# Mutating a minibinder against a nucleoside triphosphate pyrophosphatase

The target is a nucleoside triphosphate pyrophosphatase from Bacteria candidate phyla.

Target sequence: MTPSLILASGSPQRKRILEKLGIRFQAFPSRIDESHDGRTRVHAICKHIAFKKAQAVSESFATHWVLGVDTIVVLPSGTVCGKPESKKVARRMLREYSGRYCDVYSGIALVHHSSAKKMVRYEKTRLFFRSFSDEEIDAYLELDRWQGSSGAMTIEGVEGRWVKRIQGCYWNIVGLPVNSLKKMLTSRQVNQ

Starting binder sequence: MMTFEEVGDAIMLIQEIAGSNLEVFRELIEILKKRAPNLGIEIISIDENDLSNVTAEVRYKDAQ

All structures and binding effects described here are computed predictions, not measurements.

## Trial 1: D9N

Problem: The starting design is the first baseline. Its D9, in helix 1, forms a salt bridge with target K20 and rests against target W171. Is D9N a gain or a loss for binding?

Solution: Seemingly neither; the prediction is a wash. N9 hydrogen-bonds to K20 and still meets W171, suggesting that a neutral polar group can stand in for the charge. The baseline keeps D9.

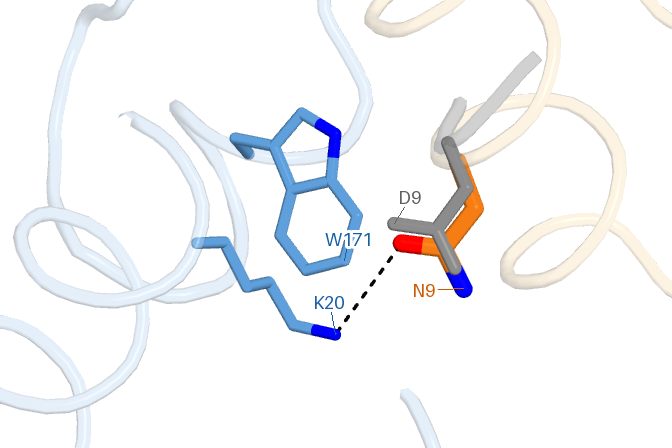
D9N beside target K20 and W171, with the old side chain gray, the new one orange and target residues blue. These views use one predicted model apiece and draw its polar contacts as dashes; the text counts only contacts that most of the models share.

## Trial 2: F4L

Problem: Binder F4, in helix 1, lies against target E159, V163, I166 and Y170, with a backbone hydrogen bond to E159. Does F4L make the binder stick better?

Solution: No, predicted binding stays roughly where it was, and F4 remains. L4 loses the hydrogen bond and V163, while binder Y60 picks up target E159 and V163, perhaps compensating for the smaller side chain.

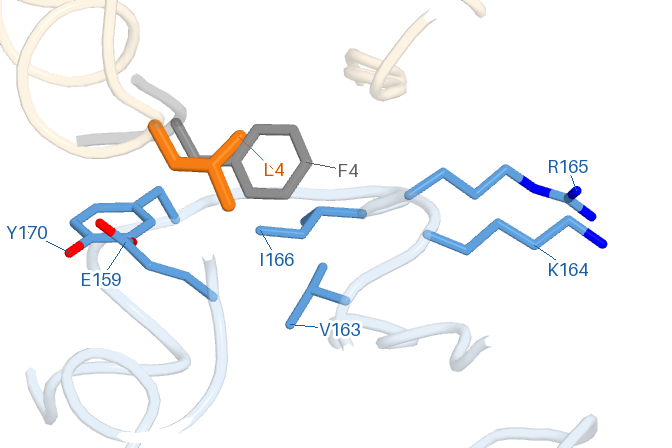
F4L among target residues including E159, V163, I166 and Y170.

## Trial 3: E57D

Problem: Binder E57, in strand 2, packs and forms a salt bridge with target R165, and hydrogen-bonds to target Q167. Which bin fits E57D: stronger binder, weaker binder or no change?

Solution: Stronger binder, by prediction, so E57D joins the baseline. D57 keeps both polar links but drops the R165 packing, and binder Y60 gains packing with target K164. The shorter acid may hold the same partners with less flexibility to lose.

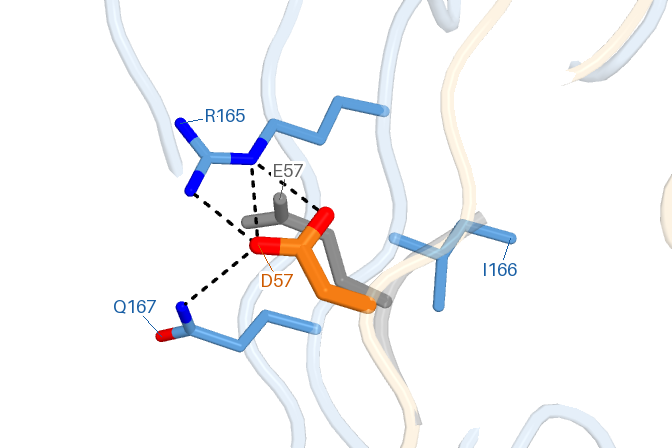
E57D with target R165, I166 and Q167.

## Trial 4: N21D

Problem: Binder N21 sits in a loop with no lasting target contact. Were the binder to carry N21D, how would it fare?

Solution: It is predicted to be on par with the baseline, which stands. D21 also finds no partner, so the added charge probably has little to act on.

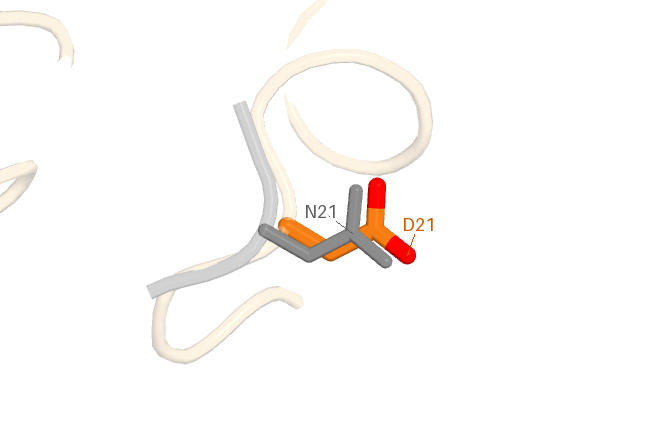
N21D, with no target residue near enough to draw.

## Trial 5: E27K

Problem: Binder E27, in helix 2, does not consistently touch the target. How is binding affected by E27K?

Solution: Hardly at all in the prediction, so E27 stays. K27 remains off the interface. A salt bridge appears between binder E5 and target R16, without evident benefit.

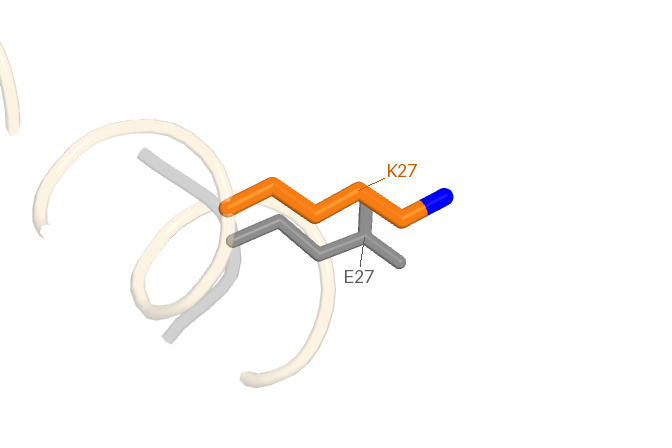
E27K, with no target residue within drawing range.

## Trial 6: E5K

Problem: In the baseline, helix 1 residue E5 leans on target Y170 and W171, near the like charge of target E159. Is E5K a gain or a loss?

Solution: Neither, as modelled, and E5 is retained. K5 keeps both aromatic contacts and makes a backbone hydrogen bond to E159, but approaches the positive target K20. It may simply trade one repulsion for another while preserving the packing.

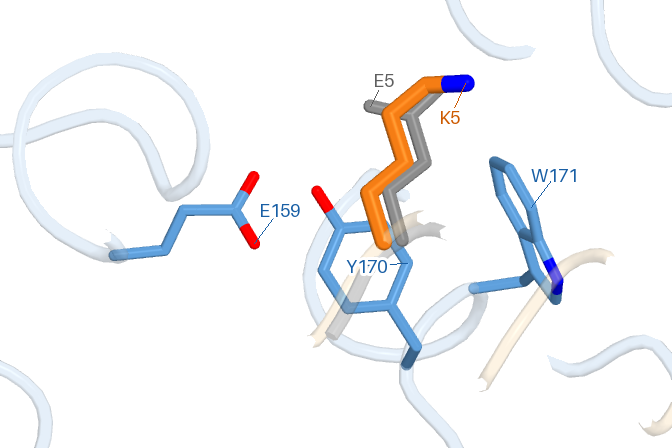
E5K next to target E159, Y170 and W171.

## Trial 7: L22K

Problem: Binder L22, in helix 2, has no regular partner on the target. Does L22K help the binder stick?

Solution: Yes, it improves predicted binding and is carried forward. K22 has no partner either, but binder F4, M12 and I44 gain contacts with target K164, K20 and R165, respectively. Binder F4 and E5 lose their proximity to target E159, and M12 leaves target V178. The effect seems indirect, since nothing at position 22 explains it.

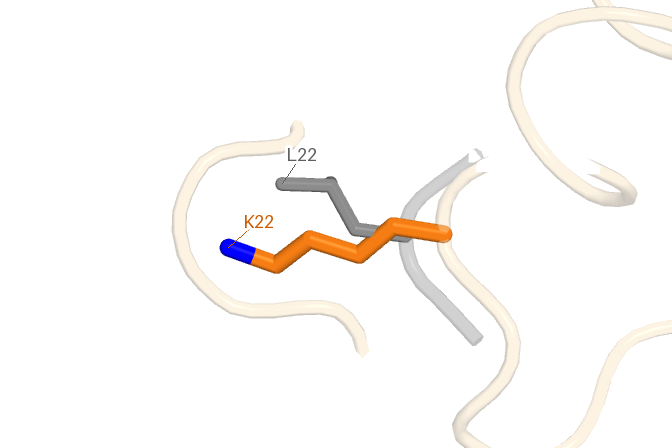
L22K, with no target residue close enough to show.

## Trial 8: S52L and Q64D

Problem: In the binder's loops, S52 grazes target N179 and K183, and Q64 grazes target R130. Sort S52L with Q64D: stronger, weaker or unchanged?

Solution: Stronger, as computed, and both mutations enter the baseline. L52 lightly brushes target N179, K182, K183 and T186, D64 makes no lasting contact, and binder Q15 gains a hydrogen bond to K182. Leucine's wider reach may help, but neither mutation is tested alone.

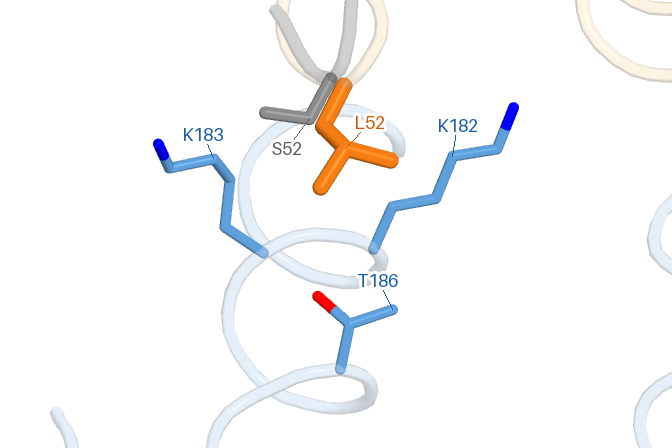
S52L near target K182, K183 and T186.

## Trial 9: E5M

Problem: Binder E5 now forms a salt bridge with target R16, hydrogen-bonds to target Y170, and packs against Y170 and its neighbor W171. How would E5M fare against the baseline?

Solution: Far worse in the prediction, so it is dropped. M5 keeps only W171 and the pose shifts, with binder F4 and I44 both losing target R165. Lysine is tolerated on an earlier baseline, so lost negative charge is an incomplete explanation. Glutamate and lysine both have polar tips and keep Y170, which may be what matters.

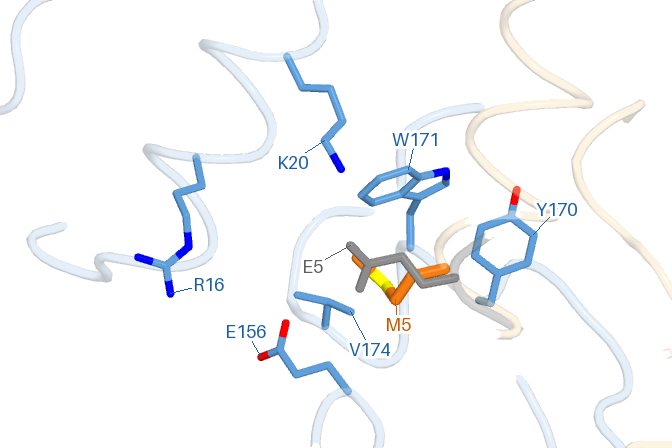
E5M with target residues including R16, K20, Y170 and W171.

## Trial 10: F4P and D50Q

Problem: Binder F4 nestles against target V163 through I166 and Y170, while binder loop residue D50 forms a salt bridge with target K183. How do F4P and D50Q affect binding?

Solution: Very negatively, by prediction, and neither is kept. P4 loses target K164 and R165, and Q50 merely rests against K183. A smaller hydrophobic footprint and a missing ion pair are both plausible causes, and this trial cannot separate them.

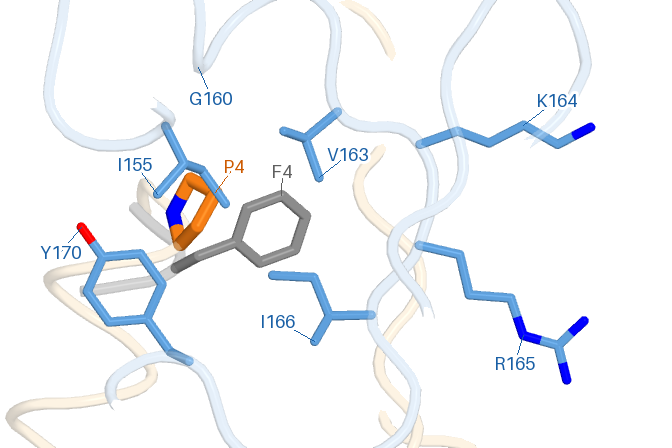
F4P facing target residues including V163, I166 and Y170.

## Trial 11: Q15W and D57S

Problem: Binder Q15, in helix 1, hydrogen-bonds to target K182. Binder D57 forms a salt bridge with target R165 and a hydrogen bond with target Q167. Is Q15W with D57S a gain or a loss?

Solution: A large predicted loss, so the baseline holds. W15 trades the K182 bond for packing against target N179. S57 has only a hydrogen bond to R165 and packing with Q167. Both sites give up polar interactions, so either could be responsible.

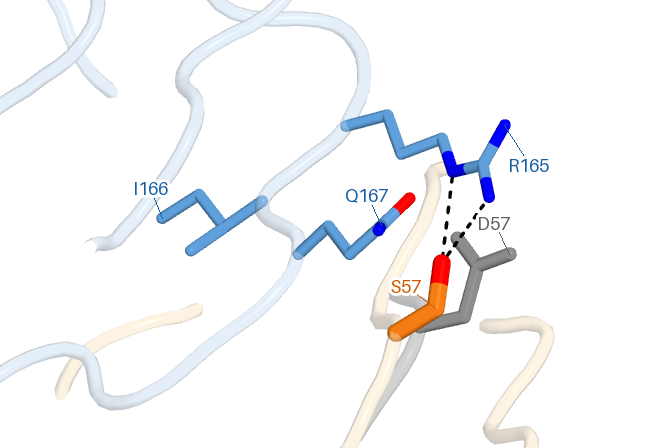
D57S beside target R165, I166 and Q167.

## Trial 12: K34E

Problem: Binder K34, in helix 2, lies outside the interface. Does K34E make the binder stick better?

Solution: No, expected binding is about level, and K34 stays. E34 does not engage the target either. As at binder position 27, the reversed charge is probably too remote to matter.

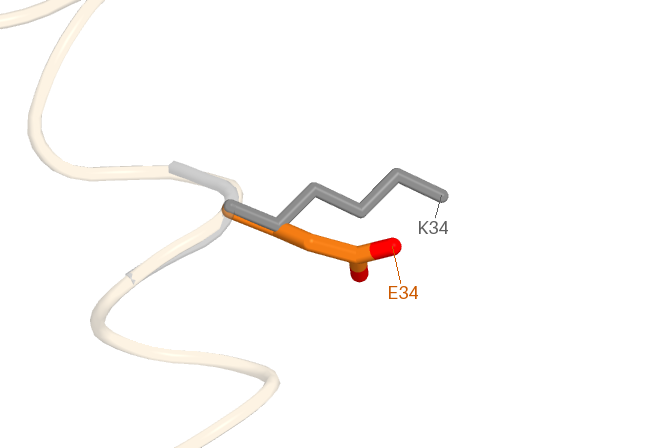
K34E, with no target residue near enough to appear.

## Trial 13: I44E and V58I

Problem: Binder I44, in strand 1, rests against target R165. Binder V58, in strand 2, pairs its backbone with that of target I166. Does I44E with V58I belong under stronger, weaker or no change?

Solution: Weaker, as predicted, and the pair is discarded. I58 preserves the backbone hydrogen bond, but E44 loses R165 despite their opposite charges, and binder Y60 stops packing against target K164. Lost packing may explain the result, though the bulk of I58 could also contribute.

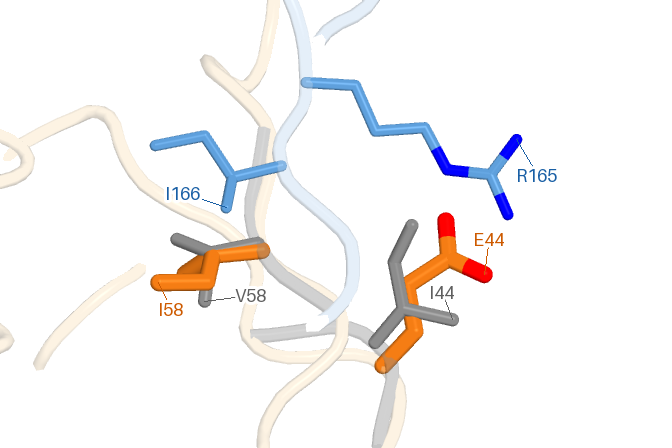
V58I and I44E with target R165 and I166.

## Trial 14: F4W and D57Q

Problem: Binder F4 contacts target V163 through I166 and Y170, and binder D57 links target R165 and Q167. Were the binder to carry F4W and D57Q, how would it fare?

Solution: It is predicted to fare worse, so the baseline stands. W4 adds target I155 and G160 and hydrogen-bonds to the backbone of G160 and V163. Q57 still hydrogen-bonds to R165 but loses the salt bridge and Q167. Those losses may outweigh the extra contacts, or the larger ring may itself disturb the fit.

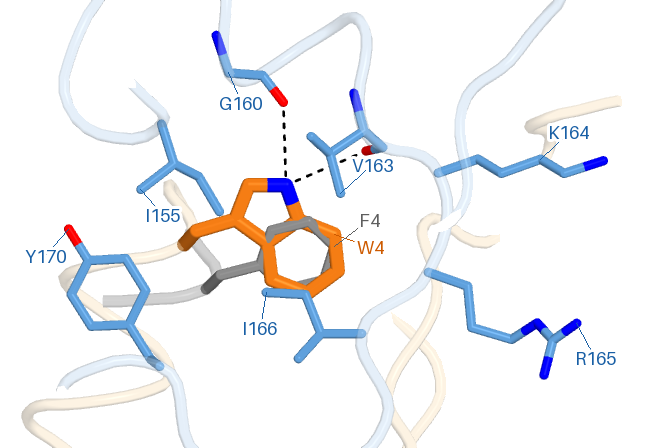
F4W among target residues including I155, G160, V163 and Y170.

## Trial 15: N53L

Problem: Binder loop residue N53 lies against target N179 and hydrogen-bonds to it. How is binding affected by N53L?

Solution: Negatively, in the prediction, and N53 stays. L53 touches N179 and target K183, but its side chain cannot hydrogen-bond. The bonds from binder E5 to target Y170 and binder Q15 to target K182 also vanish. Added packing seems a poor exchange for these polar links.

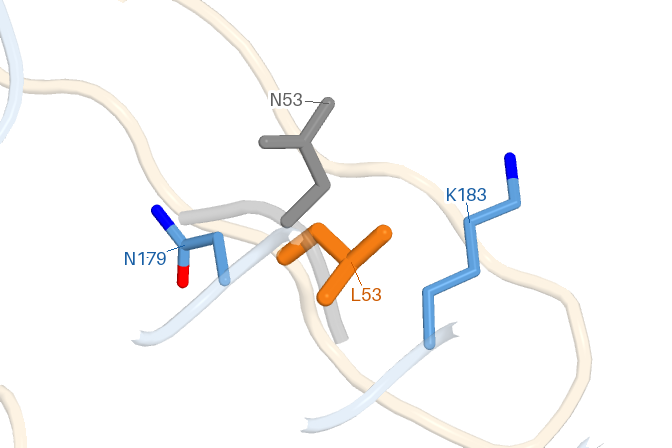
N53L next to target N179 and K183.

## Trial 16: D50G and V54L

Problem: In the same binder loop, D50 pairs with the charge of target K183, and V54 makes a backbone hydrogen bond to target N179. Would you call D50G with V54L a gain or a loss?

Solution: A large loss, as modelled, and both are rejected. G50 loses K183, while L54 loses its bond and only skims target G168 and N179. Glycine may loosen the loop, or leucine may displace it. The missing salt bridge echoes trial 10, though neither trial isolates it.

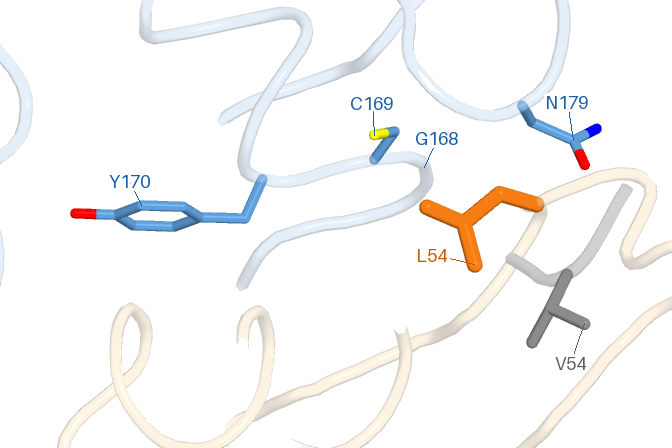
V54L with target G168, C169, Y170 and N179.

## Trial 17: Q15H

Problem: Binder Q15 reaches from helix 1 to hydrogen-bond with target K182. Does Q15H improve the binder's grip?

Solution: No, predicted binding is far worse, and Q15 remains. H15 still bonds to K182, and binder E16 gains a salt bridge there. Binder M12 loses target K20, and binder N53 loses its bond to target N179. The stiffer ring may fit less well, but the contacts do not explain so large a drop.

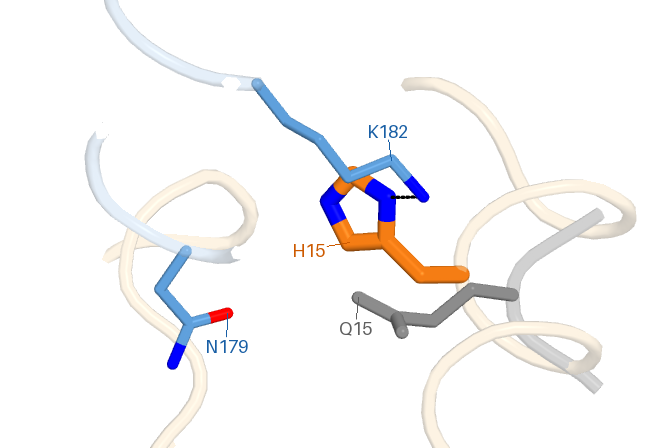
Q15H beside target N179 and K182.

## The design with L22K, S52L, E57D and Q64D

The best design is the baseline set in trial 8. It is predicted to bind far better than the start, and its interface is modelled with confidence.

Final binder sequence: MMTFEEVGDAIMLIQEIAGSNKEVFRELIEILKKRAPNLGIEIISIDENDLLNVTADVRYKDAD

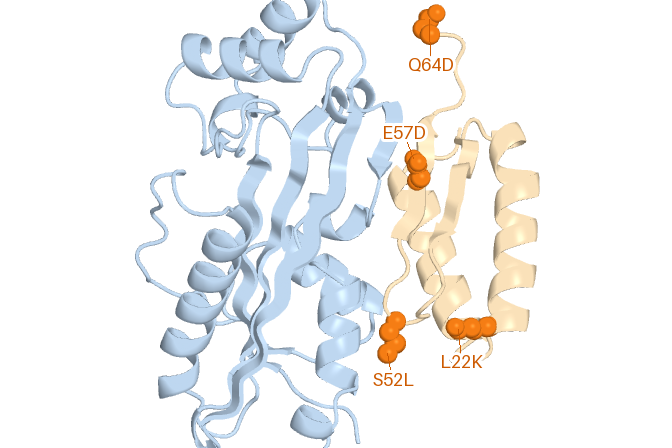
The final complex, with the target pale blue, the binder pale orange and the side chains changed from the start as orange spheres.

## What this target wants from a binder

The predictions favor a binder strand whose A56, V58 and Y60 pair backbone to backbone with target G168, I166 and K164. At binder position 57, aspartate outperforms glutamate opposite target R165 and Q167. Hydrophobic binder I44 may add support against R165.

Along binder helix 1, they favor phenylalanine or leucine at position 4, against target I166 and Y170. Position 5 accepts glutamate or lysine beside target Y170 and W171, and position 9 accepts aspartate or asparagine facing target K20. Binder M12, never varied, covers target L21 and W171, while glutamine is preferred at binder position 15, opposite target K182.

In the binder loop, the favored arrangement has N53 and V54 hydrogen-bonding to target N179 and D50 pairing with target K183. The evidence for binder D50, V54, L52 and D64 comes only from paired mutations.

The predictions argue against E5M, Q15H and N53L individually and, less conclusively, against removing the acid at binder position 50 or 57. Charge changes at binder positions 21, 27 and 34 do little, and extra packing is best avoided when it costs the existing polar links.